Side-chain replacements in a nanobody designed against EthD

The target is the ethyl tert-butyl ether degradation protein EthD from Hyphomicrobiales.

Target sequence: MIKSIALLTRKDGMTREEFLRHWVDDHAPMALSVPGLRRYVLSLIVDEPSRADIPDQQVQADGIAELWYDDKASMQQALESPEMKALRAHGAIFIGRIKMFITEEKVIIAGGQAA

Starting nanobody, numbered sequentially along the chain: QVQLVESGGGLVQPGGSLRLSCAASGSVYSYNLRGWYRQAPGKQRELVAHITRRGVAFYADSVKGRFTISRDNAKNTVYLQMNSLKPEDTAVYYCNELYSDESTSGGGDAKRYTSWGQGTQVTVSS

Predicted complex (target, then binder):
Amino acid sequence: MIKSIALLTRKDGMTREEFLRHWVDDHAPMALSVPGLRRYVLSLIVDEPSRADIPDQQVQADGIAELWYDDKASMQQALESPEMKALRAHGAIFIGRIKMFITEEKVIIAGGQAA
Amino acid sequence: QVQLVESGGGLVQPGGSLRLSCAASGSVYSYNLRGWYRQAPGKQRELVAHITRRGVAFYADSVKGRFTISRDNAKNTVYLQMNSLKPEDTAVYYCNELYSDESTSGGGDAKRYTSWGQGTQVTVSS
Repeated sequence: MIKSIALLTRKDGMTREEFLRHWVDDHAPMALSVPGLRRYVLSLIVDEPSRADIPDQQVQADGIAELWYDDKASMQQALESPEMKALRAHGAIFIGRIKMFITEEKVIIAGGQAA
Repeated sequence: QVQLVESGGGLVQPGGSLRLSCAASGSVYSYNLRGWYRQAPGKQRELVAHITRRGVAFYADSVKGRFTISRDNAKNTVYLQMNSLKPEDTAVYYCNELYSDESTSGGGDAKRYTSWGQGTQVTVSS
């Protein structure tokens, strides 16, 4: 399974409230139509803690989008779809900066009950 | 469940106009996407246009500037105004709704649902 992670920064001059309205209320529903998209999660940032022993990395993110596909072929087909083109076109209205990572998950703990 | 009923299809000459309607009944979800797909004989179903609950619209390149999607949330109805119709627009047009039960489930294990109308024929021929 392939997971895409996108760090999203709002456009200059946009408030966080405006960004969340575009992202959560308008953008997220458009993802429902993307073929081959298995799971879609918006990770709303609630805190940005620092460690005294490790310098902060300079990352400006207002939200993190997480998208899962069966494999690279399914992801490529999704990226070429009209539905993903629609989603990306809408994203360009409110996203000022984006950093994307394509990952393979190594699941160490699959969830369920705590230890 | 959401049921979708299309209307407004028919036969029209090139350059003509038609207005399709899609009325929905059933539960209303905050995360939904309503749209129109079309399928011509021998072709795969393709996206024409879709619109969010708040009115954000997208159009396929082949219909931009000619088609307008709109919605009336009070009537739970979506419209497709089709102007400057071409023979290439001939297809069965399907209303579609995609929705998530996030607003009902609280977002934990939200599921995606798909509903399709039965389709309405649009024929553009001289």

All structures and binding outcomes here are computed predictions, not measurements.

Problem: Binder A57 has no steady target contact, while L98 rests against the target's L32 and S33. If we swap in A57T and L98V, does the binder hold on any differently?

Solution: Yes, it is predicted to hold on better, and both replacements are kept. T57 makes no steady contact, V98 still meets target L32, and binder L33 leaves target P29. The smaller valine may fit more comfortably, but the contacts do not explain the gain.

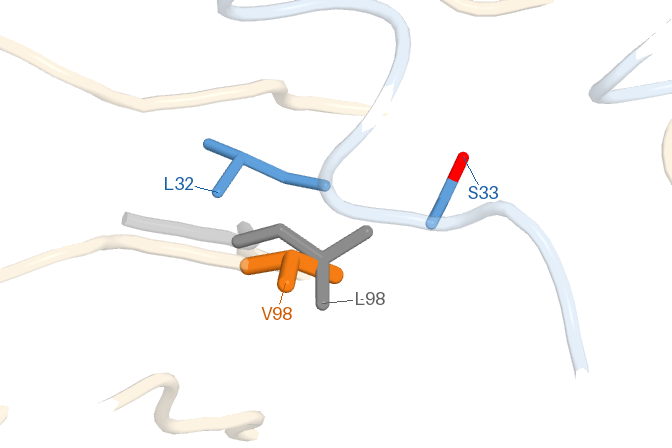
L98V beside target L32 and S33, with the old side chain gray, the new one orange and target residues blue. In every panel, a dashed line is a polar contact in that particular model; a bond that most other predictions lack is treated as absent in the text.

Problem: Binder F58 lies against target A86, and binder Y99 grazes target L32. Do F58L and Y99P help, hurt or change nothing?

Solution: They hurt predicted binding badly and are dropped. No reliable bound arrangement emerges. Proline may distort the CDR3 loop, or leucine may cover the target's helix less well than a ring.

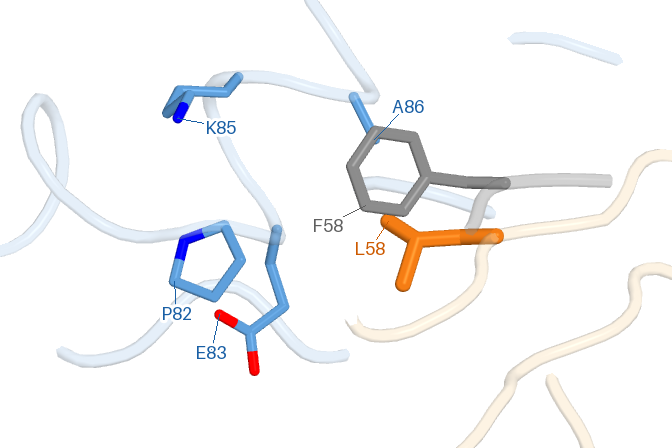
F58L with target P82, E83, K85 and A86.

Problem: Binder Y31 touches target V24, A28 and P29 and hydrogen-bonds to the V24 backbone. Binder F58 meets target A86, and binder S100 brushes target L32. Is the design improved by Y31R, F58W and S100D?

Solution: It appears not; predicted binding worsens, and none is kept. W58 reaches target P82 as well as A86, but R31 retains only target P29, and D100 has no steady partner. Any of the three could be responsible.

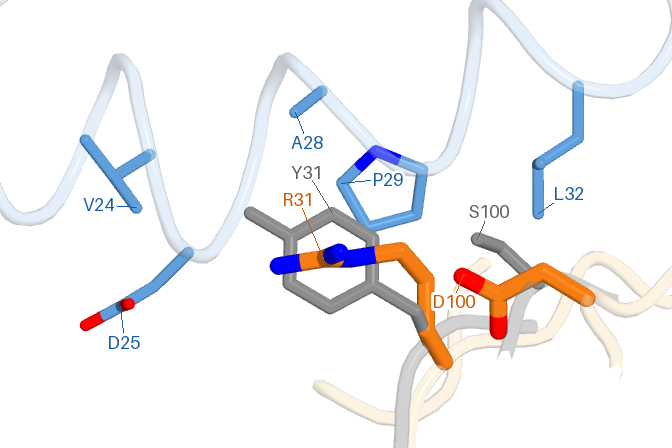
Y31R and S100D with target V24, D25, A28, P29 and L32.

Problem: Binder N32 skims target P29 and L32, while binder D109 has no steady contact. Binder R54 lies against target R21, D25 and D26, forming a salt bridge with D26. How does a variant with N32L, R54P and D109Y fare against the best design so far?

Solution: It is predicted to fare far worse and is discarded. The binder cannot be placed with confidence. Proline cannot form the salt bridge and may strain CDR2, though the other replacements could contribute.

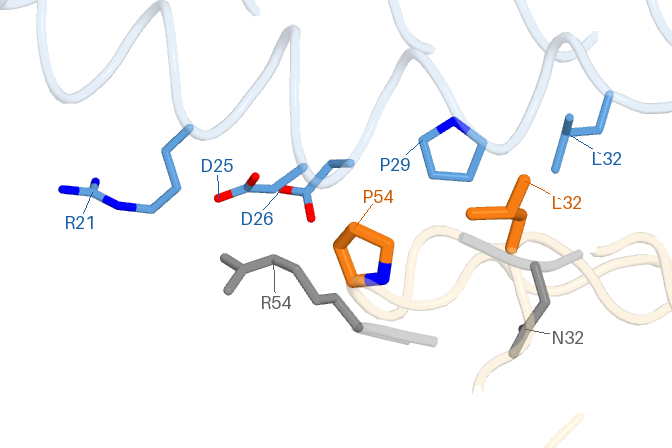
R54P and N32L, laid onto the earlier design's pose, with target R21, D25, D26, P29 and L32.

Problem: Binder Y31 spans target V24, A28 and P29, and binder L33 sits against target M30. If Y31I and L33T were made, would binding suffer?

Solution: Yes, predicted binding would suffer greatly, so neither is adopted. I31 reaches only target P29, while T33 loses target M30 and merely grazes P29, L32 and S33. A small, polar threonine is plausibly a poor partner for the greasy methionine.

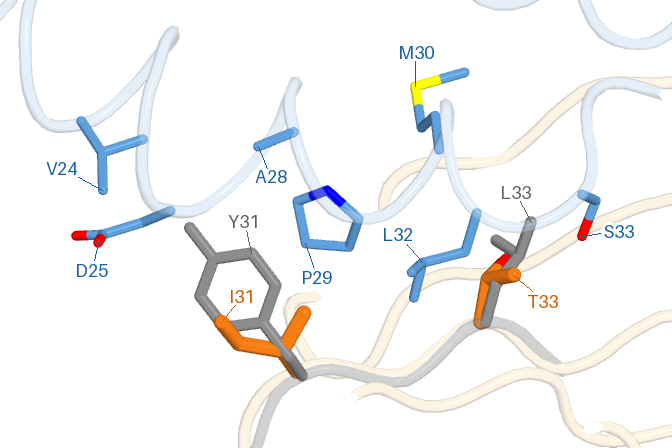
Y31I and L33T with target V24, A28, P29, M30, L32 and S33.

Problem: Binder L33 and T52 both press against target M30. If we swap in L33Y and T52S, does the binder's hold change?

Solution: Yes, its predicted hold is far weaker, and the pair is rejected. There is no trustworthy complex to inspect. Tyrosine may crowd the space around the methionine, while serine removes a methyl group that could help enclose it.

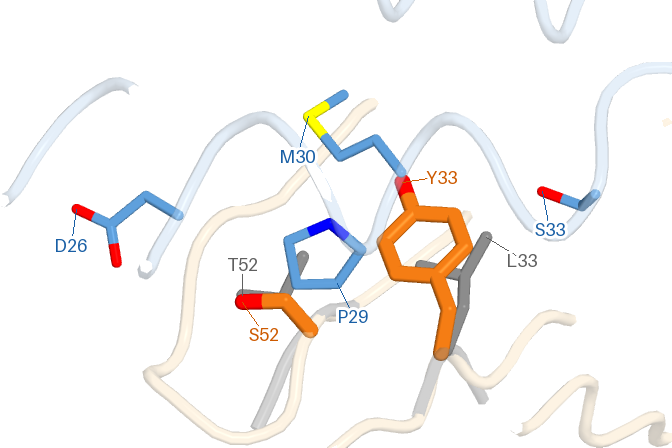
L33Y and T52S with target D26, P29, M30 and S33.

Problem: Binder R54 pairs with target D26, and binder V98 touches target L32. Binder R112 also touches that leucine and hydrogen-bonds to the backbone of target L32 and L37. Are R54N, V98L and R112Y helpful, harmful or neutral?

Solution: They are predicted to be very harmful and are set aside. No dependable binding position is found. Since the starting design accommodates L98, the likelier cause is the loss of one or both arginines and their polar contacts.

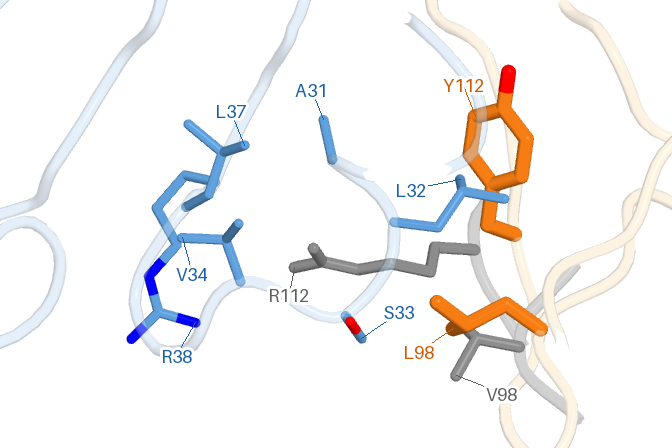
R112Y and V98L, laid onto the earlier design's pose, with target A31, L32, S33, V34, L37 and R38.

Problem: Binder Y31 hydrogen-bonds to target V24 and covers A28 and P29, while binder H50 leans on target M30. Is the binder improved by Y31P and H50L?

Solution: It appears not; predicted binding is about the same, and the best design so far stands. P31 has no steady contact, L50 only brushes target A86, and binder R54 stops pressing on target R21. Binder N32 and S100 now settle against target L32, which may offset the losses. The tyrosine therefore seems dispensable in this setting.

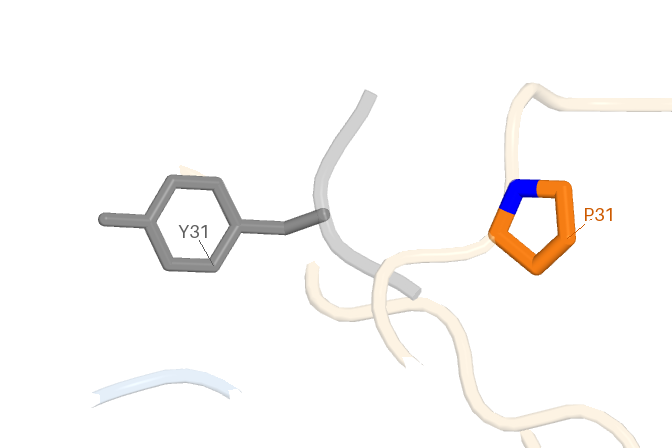
Y31P, with the old binder laid onto the new pose and no target residue close enough to draw.

Problem: Binder S100 grazes target L32, and the backbone of binder G108 hydrogen-bonds to target R39. How does a variant with S100L and G108Y compare with the best design so far?

Solution: It is predicted to fare about equally and is not kept. L100 rests on target L32, and binder T52 gains contact and a hydrogen bond with target D26. However, Y108 has no steady partner, and binder Y31 leaves target A28. Gains and losses may cancel.

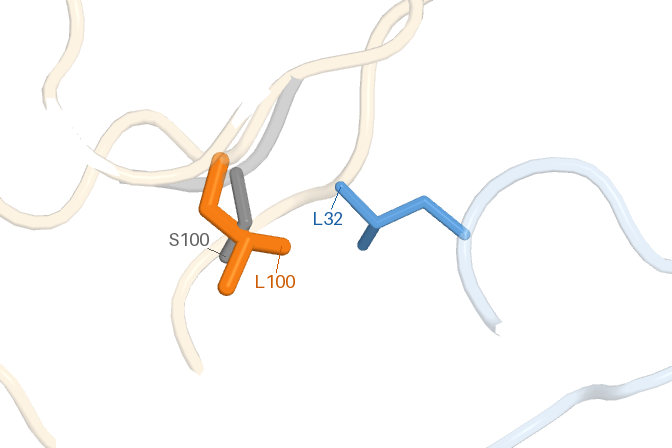
S100L beside target L32.

Problem: Binder N32 lightly touches target P29 and L32, and binder S103 has no steady contact. If N32R and S103G were made, would binding suffer?

Solution: No, predicted binding would actually improve, and both are carried forward. R32 skims the same two residues, and G103 gains no partner, so the contacts leave the improvement unexplained.

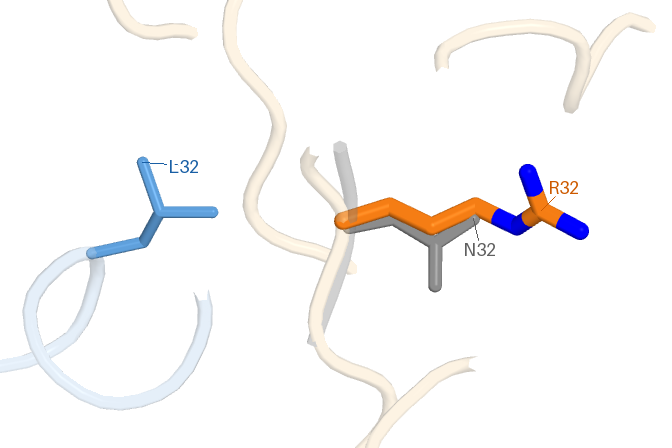
N32R beside target L32.

Problem: Binder L33 meets target M30, whereas binder S30 and R53 have no steady contacts. If we swap in S30R, L33I and R53L, does the binder hold on differently?

Solution: Yes, it is predicted to hold on better, and all three join the best design so far. I33 stays on target M30, while R30 and L53 gain no partners. Binder F58 adds target P82, and binder Y31 loses its hydrogen bond. Isoleucine's branching may suit the methionine, but its effect is not isolated.

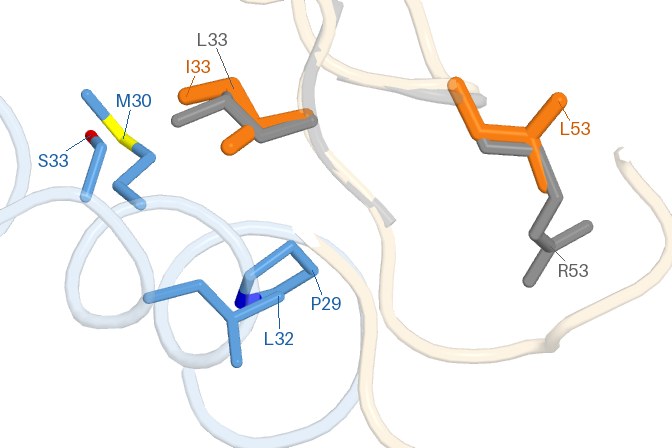
L33I and R53L with target P29, M30, L32 and S33.

Problem: Binder R32 brushes target P29 and L32. Binder R54 touches target D25 and forms a salt bridge with D26, close to the target's like-charged R21. Do R32F and R54Y help, hurt or change nothing?

Solution: They hurt predicted binding and are dropped. F32 makes the same faint contacts, and Y54 still lies against both aspartates, without the salt bridge. A positive charge on this acidic patch is probably worth any repulsion from target R21, though R32F may share the blame.

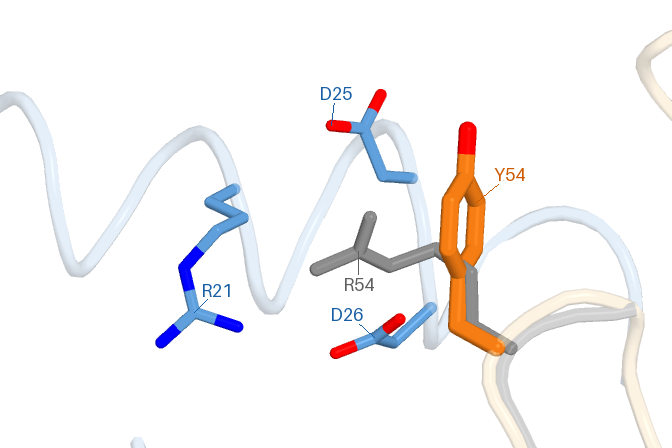
R54Y with target R21, D25 and D26.

Problem: Binder H50 now only grazes target M30, S33 and A86, and binder Y99 skims target L32. Is the binder improved by H50Y and Y99M?

Solution: It appears not; predicted binding worsens sharply, and neither stays. Y50 presses on target M30 and S33, binder I33 gains target P29, and M99 still skims target L32. Meanwhile, binder Y37 loses its hydrogen bond to target E83, and binder L47 and V56 leave target P82 and H90, respectively. The larger ring may wedge the binder away from that helix.

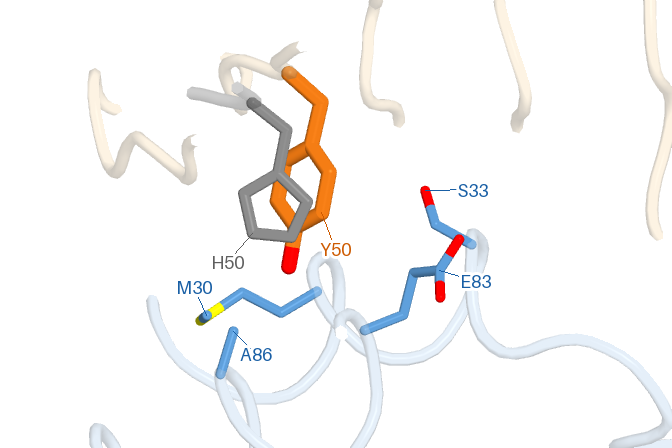
H50Y with target M30, S33, E83 and A86.

Problem: Binder R32 grazes target P29 and L32, binder T52 meets target M30, and binder R112 hydrogen-bonds to the backbone of target L32 and L37. How does a variant with R32G, T52F and R112M fare?

Solution: It is predicted to fare far worse and is discarded. Its position on the target is uncertain. Methionine cannot donate arginine's side-chain hydrogen bonds, and phenylalanine may be too bulky at position 52; either could explain the decline.

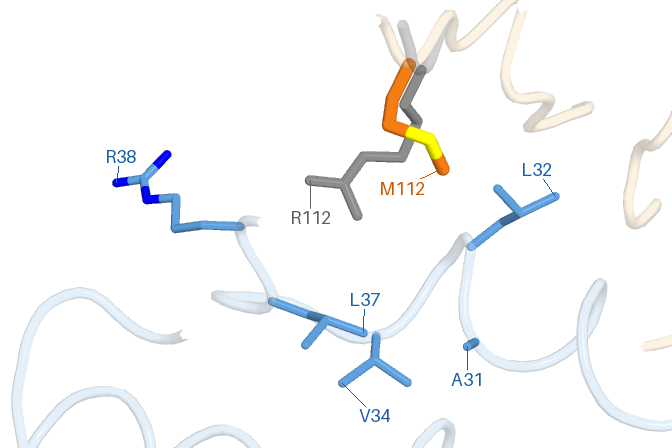
R112M, laid onto the earlier design's pose, with target A31, L32, V34, L37 and R38.

Problem: Binder I33 rests on target M30, and binder S100 brushes target L32. If I33L and S100R were made, would binding suffer?

Solution: Yes, predicted binding would suffer, so neither is kept. L33 still meets target M30, while R100 has no steady contact. This agrees with a preference for isoleucine at position 33, although the arginine could also be responsible.

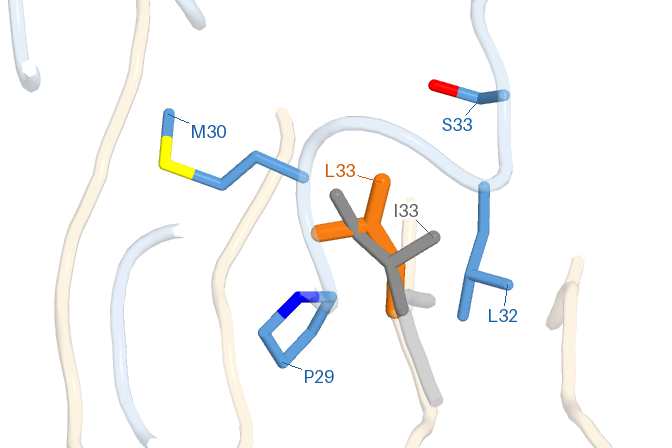
I33L with target P29, M30, L32 and S33.

The best design overall carries S30R, N32R, L33I, R53L, A57T, L98V and S103G. Its interface is modelled with confidence, and it is predicted to bind far better than the start.

Final sequence: QVQLVESGGGLVQPGGSLRLSCAASGSVYRYRIRGWYRQAPGKQRELVAHITLRGVTFYADSVKGRFTISRDNAKNTVYLQMNSLKPEDTAVYYCNEVYSDEGTSGGGDAKRYTSWGQGTQVTVSS

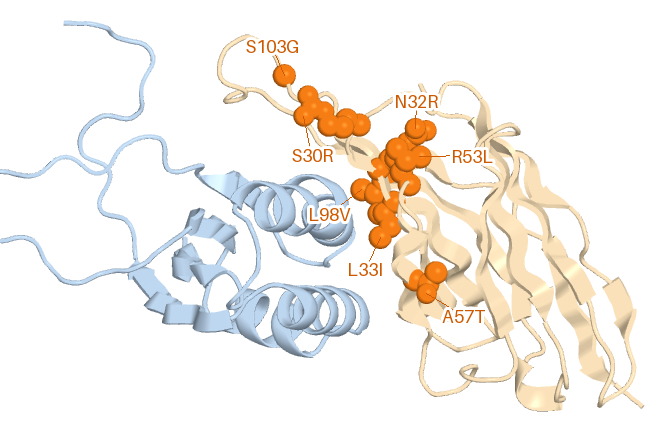
The whole final complex, with the target pale blue, the binder pale orange and side chains that differ from the start as orange spheres.

The predictions favor compact, branched side chains at the center of this interface: binder I33, T52 and V56 around target M30, and binder V98 against target L32 and S33. They also favor two binder arginines, R54 to pair with target D26 and R112 to hydrogen-bond to the backbone of target L32 and L37. Along the target's P82 to H90 stretch, binder L47, V56 and F58 supply nonpolar surface, and Y37 offers a hydrogen bond to target E83. Binder Y31 covers target V24, A28 and P29, though one variant manages without it.

Because replacements always come in groups, the warnings are inferences. The predictions disfavor large rings at binder positions 33, 50 and 52, a small polar residue at 33, proline at 54 or 99, and the loss of R54 or R112.